An arginine at the start of a helix, just beyond a glycine-rich loop, marked the site on phosphoglycerate dehydrogenase addressed by a 76-residue minibinder. All structures, and all judgments of binding drawn from them, were computed rather than measured.

Target sequence: MKILISDPIAEQGIKILKDAGFEVVEKTGLSPDELAEIIPEYNGIIVRSATKVTRKVIEAAKNLRVIGRAGIGLDNIDLQAAQEKGIKVVNTPTATSISVAELALGMMLSAARRIPQASNSTKAGKWEKKKFKGFELYGKKLGIIGLGRIGTELAKRAQALGMEVLAYDPYVKTSEYAQLVELDTLLKDSDYISLHIPKTEETTHILDKSAFEKMKQDVVIINCARGGVVDEEALYQAITDGKVRIAGIDVYEKEPAKENKLFELEQVIATPHIGAQTKEGQTRAGVQIAEKVKEILKA

Starting binder: MKEKYQFKTDDGINMPVVFEREDPSKLNPTKEEIDEAIEGAKKYALYYGEIKAAEEFAKIVRENGISDPEKFKKVK

That arginine, target Arg149, formed salt bridges with binder Asp11 and Glu50 and lay against binder Ile13. Binder Tyr48 met the glycine-rich loop, and binder Tyr47 lay among neighbouring loops. Each candidate was built on the running best, initially the starting binder, and its substitutions were kept only where stated.

The predicted effect on affinity of methionine in place of Gln6 was negligible. The glutamine, on the binder's first strand, only grazed target Thr174, and methionine made no lasting contact, suggesting a peripheral position.

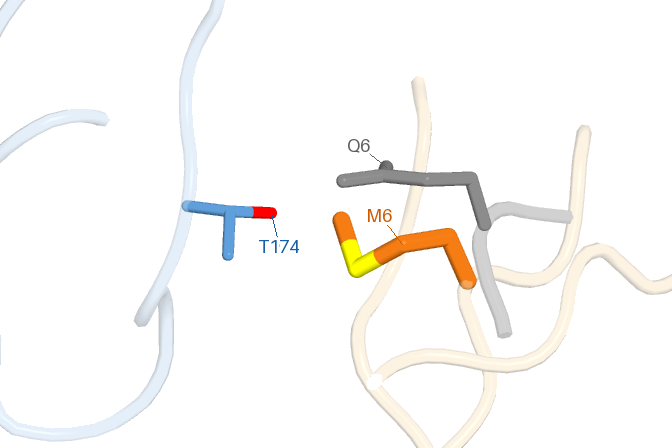
Methionine in place of Gln6 near target Thr174, with the old side chain gray, the new one orange and target residues blue. Dashes in these pictures mark polar contacts in a single prediction; only those that persist from model to model count as bonds in the text.

Predicted affinity with isoleucine in place of both Pro16 and Tyr47, and valine in place of Ile51, stood far below that of the running best. Pro16, on the second strand, had rested against target Tyr171 and Val172; Tyr47, on the first helix, against the target loops bearing Pro170 and Pro198; and Ile51, on the second helix, against target Leu74 and Val89. The candidate could not be placed reliably, and the three effects were not separated.

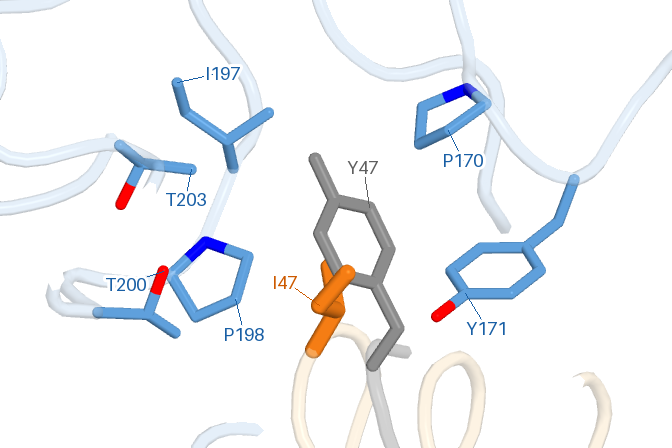
Isoleucine in place of Tyr47, with target Pro170, Tyr171 and Pro198.

Carrying glutamate in place of Asp11, methionine in place of Ile13 and lysine in place of Tyr47, the binder was predicted to interact far more weakly than the running best. The first two altered partners of target Arg149, while lysine put a charge where a ring had met uncharged residues. No dependable binding mode emerged to show which mattered most.

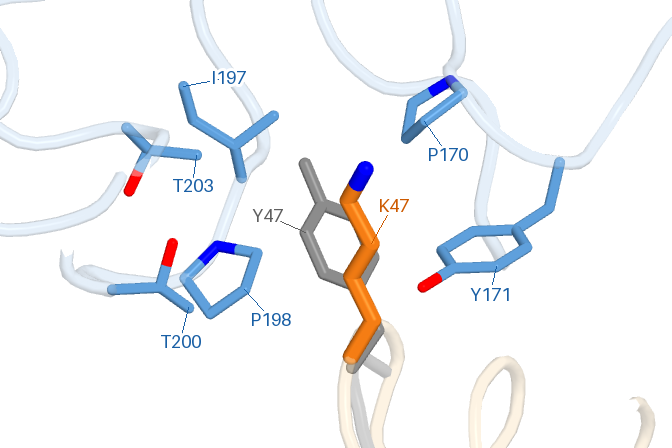
Lysine in place of Tyr47, overlaid on the earlier design's pose, with target Pro170, Tyr171 and Pro198.

The expected effect of isoleucine in place of Tyr47, made alone, was strongly detrimental. Tyrosine had contacted target Pro170, Tyr171, Pro198, Thr200 and Thr203; with isoleucine, the binder's placement became uncertain. Hydrophobicity alone apparently did not suffice, probably because a short, branched side chain cannot span these loops or offer prolines a flat aromatic face.

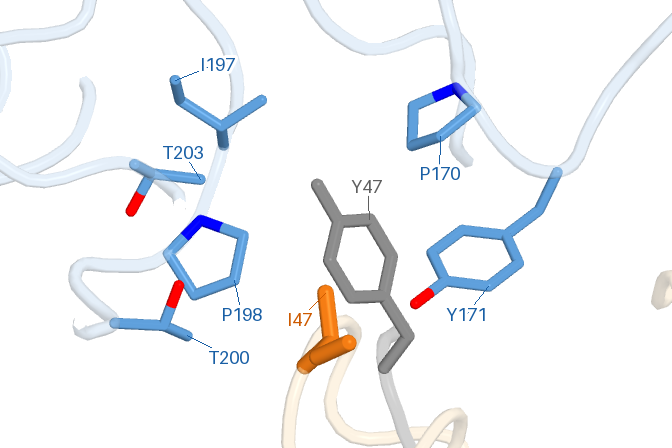
Isoleucine in place of Tyr47, with target Pro170, Tyr171, Pro198, Thr200 and Thr203.

Computed affinity with tryptophan in place of Ile13 stood far above that of the running best. From the second strand, isoleucine had reached only target Arg149, whereas tryptophan also covered target Gly148 and Thr152. The broad indole plausibly buried more surface, since flat rings suit both arginine and the exposed backbone of glycine. The substitution was carried forward.

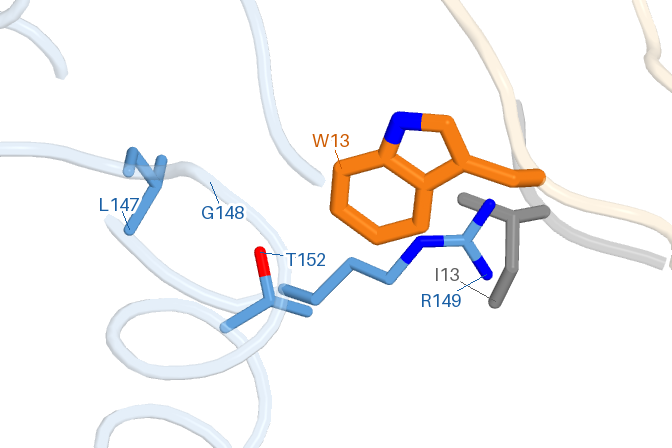
Tryptophan in place of Ile13, with target Gly148, Arg149 and Thr152.

Carrying tryptophan in place of Lys4, phenylalanine in place of Pro16 and valine in place of Leu46, the binder formed a stronger predicted interaction than the running best. On the first strand, Trp4 settled against target Lys173, which the like-charged lysine had only brushed. On the first helix, Val46 firmed up a marginal contact with target Leu79. Phe16 kept target Val172 and exchanged Tyr171 for Lys173 and Thr174, while binder Tyr47 lost target Thr200. All three substitutions were kept, though none could be credited individually.

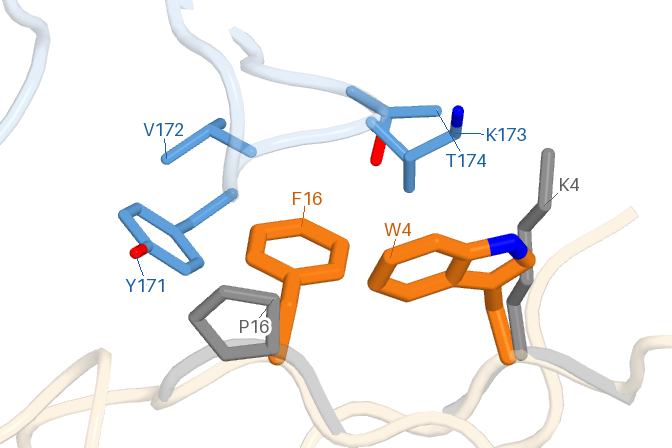
Phenylalanine in place of Pro16 and tryptophan in place of Lys4, with target Tyr171 through Thr174.

The modelled effect of leucine in place of Tyr48 was a large loss of affinity. This first-helix tyrosine had lain against target Gly146, Gly148 and Asp169, hydrogen bonding to Asp169 and the backbone of target Leu147. Leucine lacks both ring and hydroxyl, which may explain why no well-defined complex resulted.

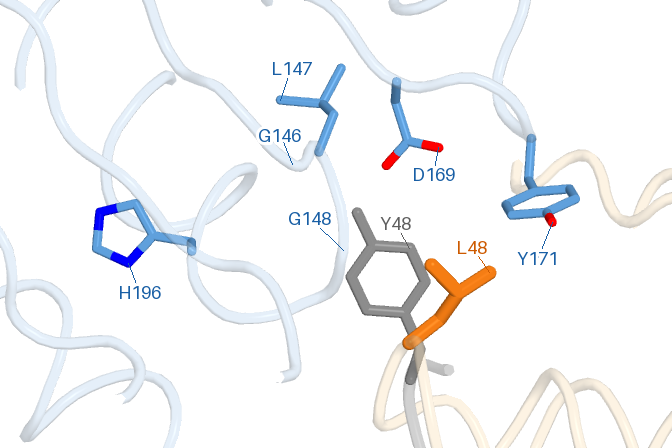
Leucine in place of Tyr48, with target Gly146, Leu147, Gly148 and Asp169.

Expected affinity with arginine in place of both Lys43 and Tyr48 fell far below that of the running best. Position 43, on the first helix, only skimmed target Tyr171 with either residue. Arg48 retained target Gly148 and formed a salt bridge with target Asp169, but lost the Gly146 contact and the Leu147 backbone hydrogen bond. Binder Val75 gained contact with target Lys173. Charge pairing seemed a poor replacement for the tyrosine's fit, although Arg48 was not tested alone.

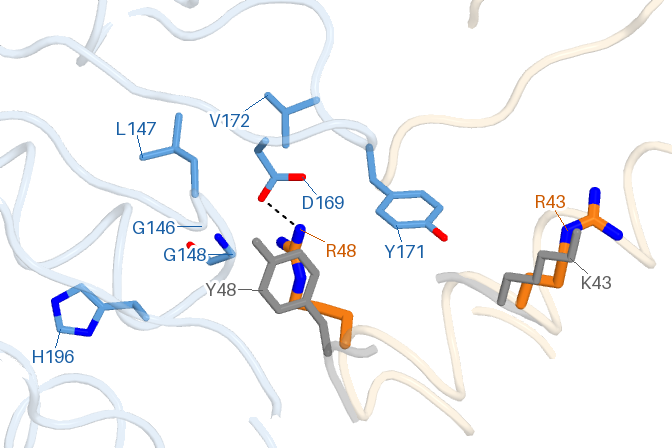
Arginine in place of Tyr48 and Lys43, with target Gly148, Asp169 and Tyr171.

With alanine in place of Asp11, methionine in place of Phe16 and arginine in place of Lys43, the binder's computed interaction was far weaker than that of the running best. Alanine removed a loop carboxylate paired with target Arg149, and methionine replaced a ring lying along target Val172 to Thr174, while Lys43 had made little contact. The lost salt bridge was a plausible cause, but no trustworthy arrangement was available to support this.

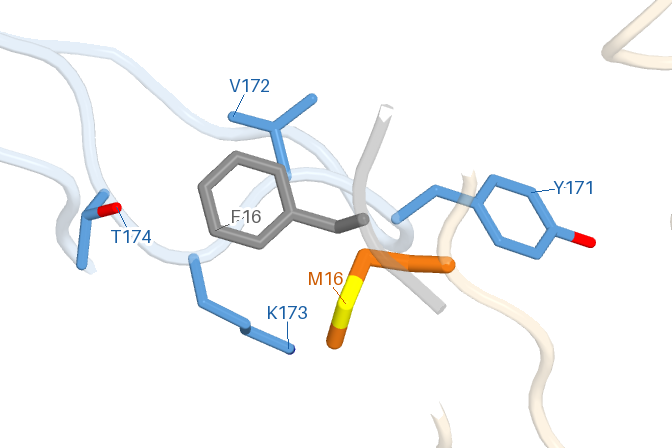
Methionine in place of Phe16, with target Tyr171 through Thr174.

The predicted effect of isoleucine in place of Tyr48 was severely detrimental, and the binder's position was unresolved. Like leucine, isoleucine has no side-chain group able to hydrogen bond with target Asp169 or the Leu147 backbone, suggesting that this partly polar recess needed more than nonpolar bulk.

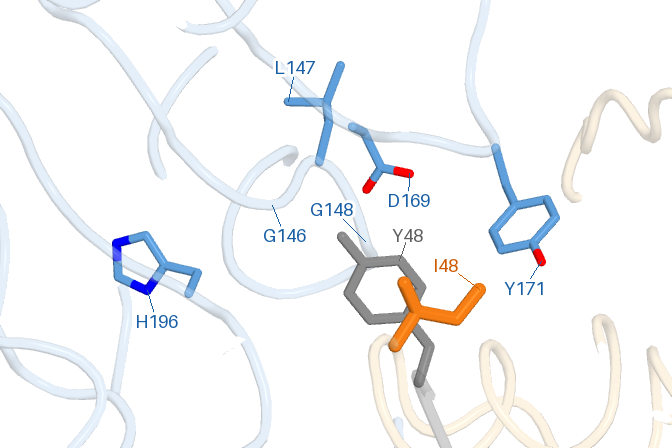
Isoleucine in place of Tyr48, with target Gly146, Leu147, Gly148 and Asp169.

Modelled affinity with leucine in place of Phe16 and glutamine in place of Gly49 stood far below that of the running best. Gly49, in the loop between the binder's helices, had hydrogen bonded through its backbone to target Asn91. Glutamine may have crowded this turn, and leucine may have fitted less well along target Val172 to Thr174, but the geometry was too uncertain to tell.

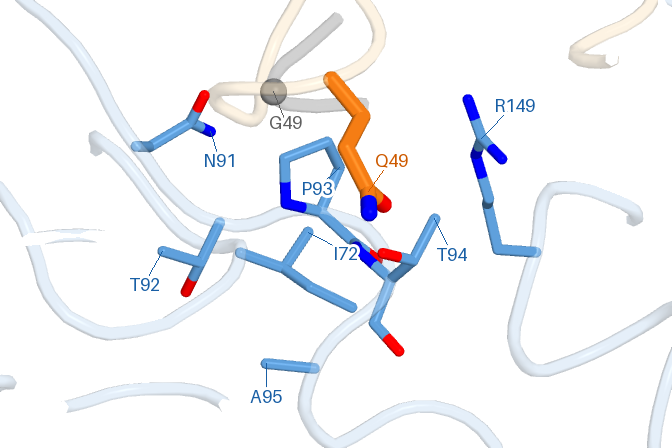
Glutamine in place of Gly49, overlaid on the earlier design's pose, with target Ile72, Asn91 and Pro93.

Carrying tyrosine in place of Trp4 and proline in place of Phe16, the binder was expected to interact more strongly than the running best. Tyr4 kept a ring against target Lys173, Pro16 again met target Tyr171 and Val172, and binder Tyr47 regained target Thr200. Both substitutions were kept. Their shares were unknown, but the earlier gain may have come despite Phe16.

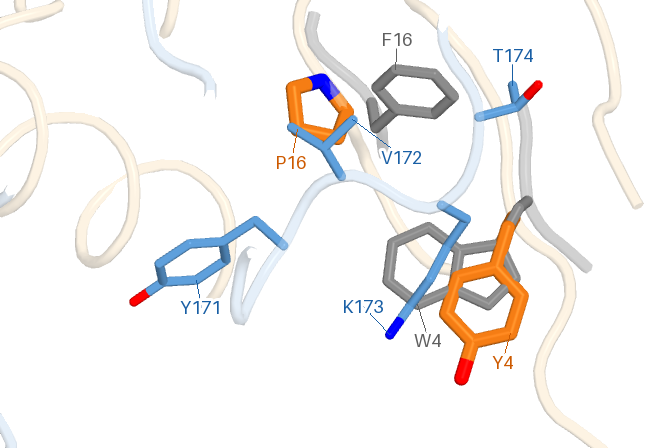
Proline in place of Phe16 and tyrosine in place of Trp4, with target Tyr171 through Thr174.

The computed effect of glycine in place of Asp11 with leucine in place of Glu50 was highly detrimental. Both loop residues had formed salt bridges with target Arg149, and Glu50 had also leaned on target Pro93. No credible complex was obtained, consistent with the arginine needing an acidic partner, although added flexibility from glycine could also have contributed.

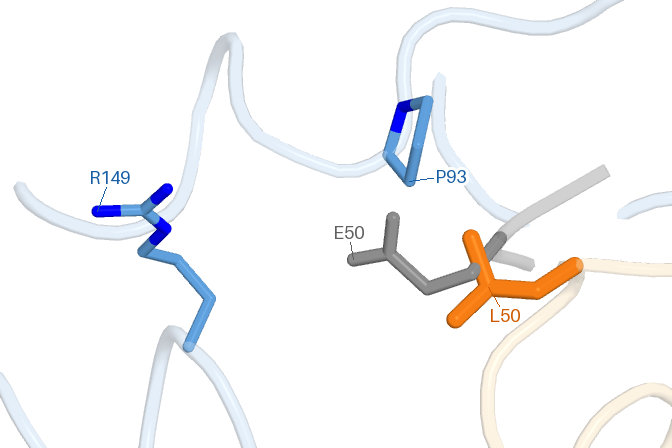
Leucine in place of Glu50, with target Pro93 and Arg149.

Predicted affinity with methionine in place of Gly49 lay far below that of the running best. The backbone hydrogen bond to target Asn91 survived, and methionine reached target Ile72 and Gly73, while binder Lys43 and Lys76 gained contact with target Tyr171 and Thr174, respectively. However, binder Pro16 lost target Tyr171, Val46 lost target Leu79, and Tyr47 lost target Ile197. Accommodating a side chain here probably shifted the binder away from a better fit.

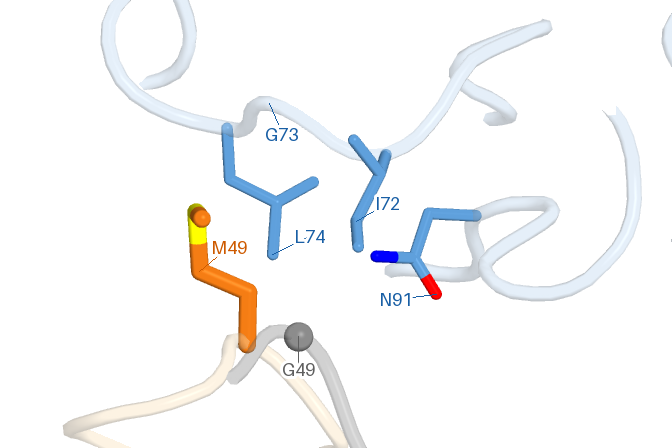
Methionine in place of Gly49, with target Ile72, Gly73, Leu74 and Asn91.

Carrying valine in place of Lys43 and leucine in place of Gly49, the binder had a far weaker modelled interaction than the running best, with no reliable placement. Lys43 had scarcely reached target Tyr171, so added bulk in the turn beside target Asn91 was the likelier cause, though valine may also have destabilized the helix.

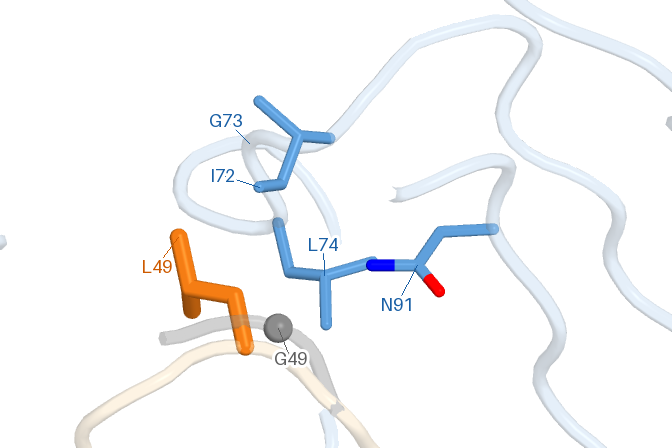
Leucine in place of Gly49, with target Ile72, Gly73, Leu74 and Asn91.

The best design overall carried tyrosine in place of Lys4, tryptophan in place of Ile13 and valine in place of Leu46. Its interface was modelled with confidence, and its predicted binding was far stronger than that of the starting binder.

Final binder: MKEYYQFKTDDGWNMPVVFEREDPSKLNPTKEEIDEAIEGAKKYAVYYGEIKAAEEFAKIVRENGISDPEKFKKVK

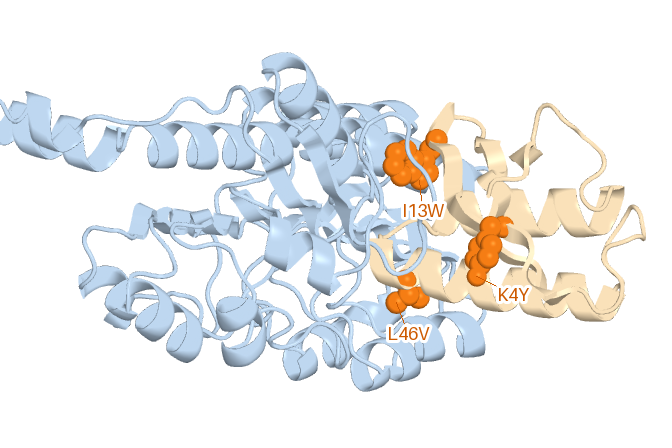
The final complex, with the target pale blue, the binder pale orange and side chains that differ from the start as orange spheres.

The predictions favored an interface carried by aromatic binder residues: tryptophan at 13 over target Gly148, Arg149 and Thr152; tyrosine at 47 across the target's proline-bearing loops; and tyrosine at 48, hydrogen bonded to target Asp169 and the Leu147 backbone. They also favored glycine at binder position 49. Evidence from combined substitutions, and therefore less certain, supported Asp11 and Glu50 as partners for target Arg149, along with binder Tyr4, Pro16 and Val46. Binder Ile51 supplied nonpolar contact but was never varied alone, and positions 6 and 43 appeared peripheral. The predictions disfavored aliphatic or positively charged replacements for Tyr47 or Tyr48, removal of the acids around target Arg149, and every side chain tried at position 49, even one that added contacts.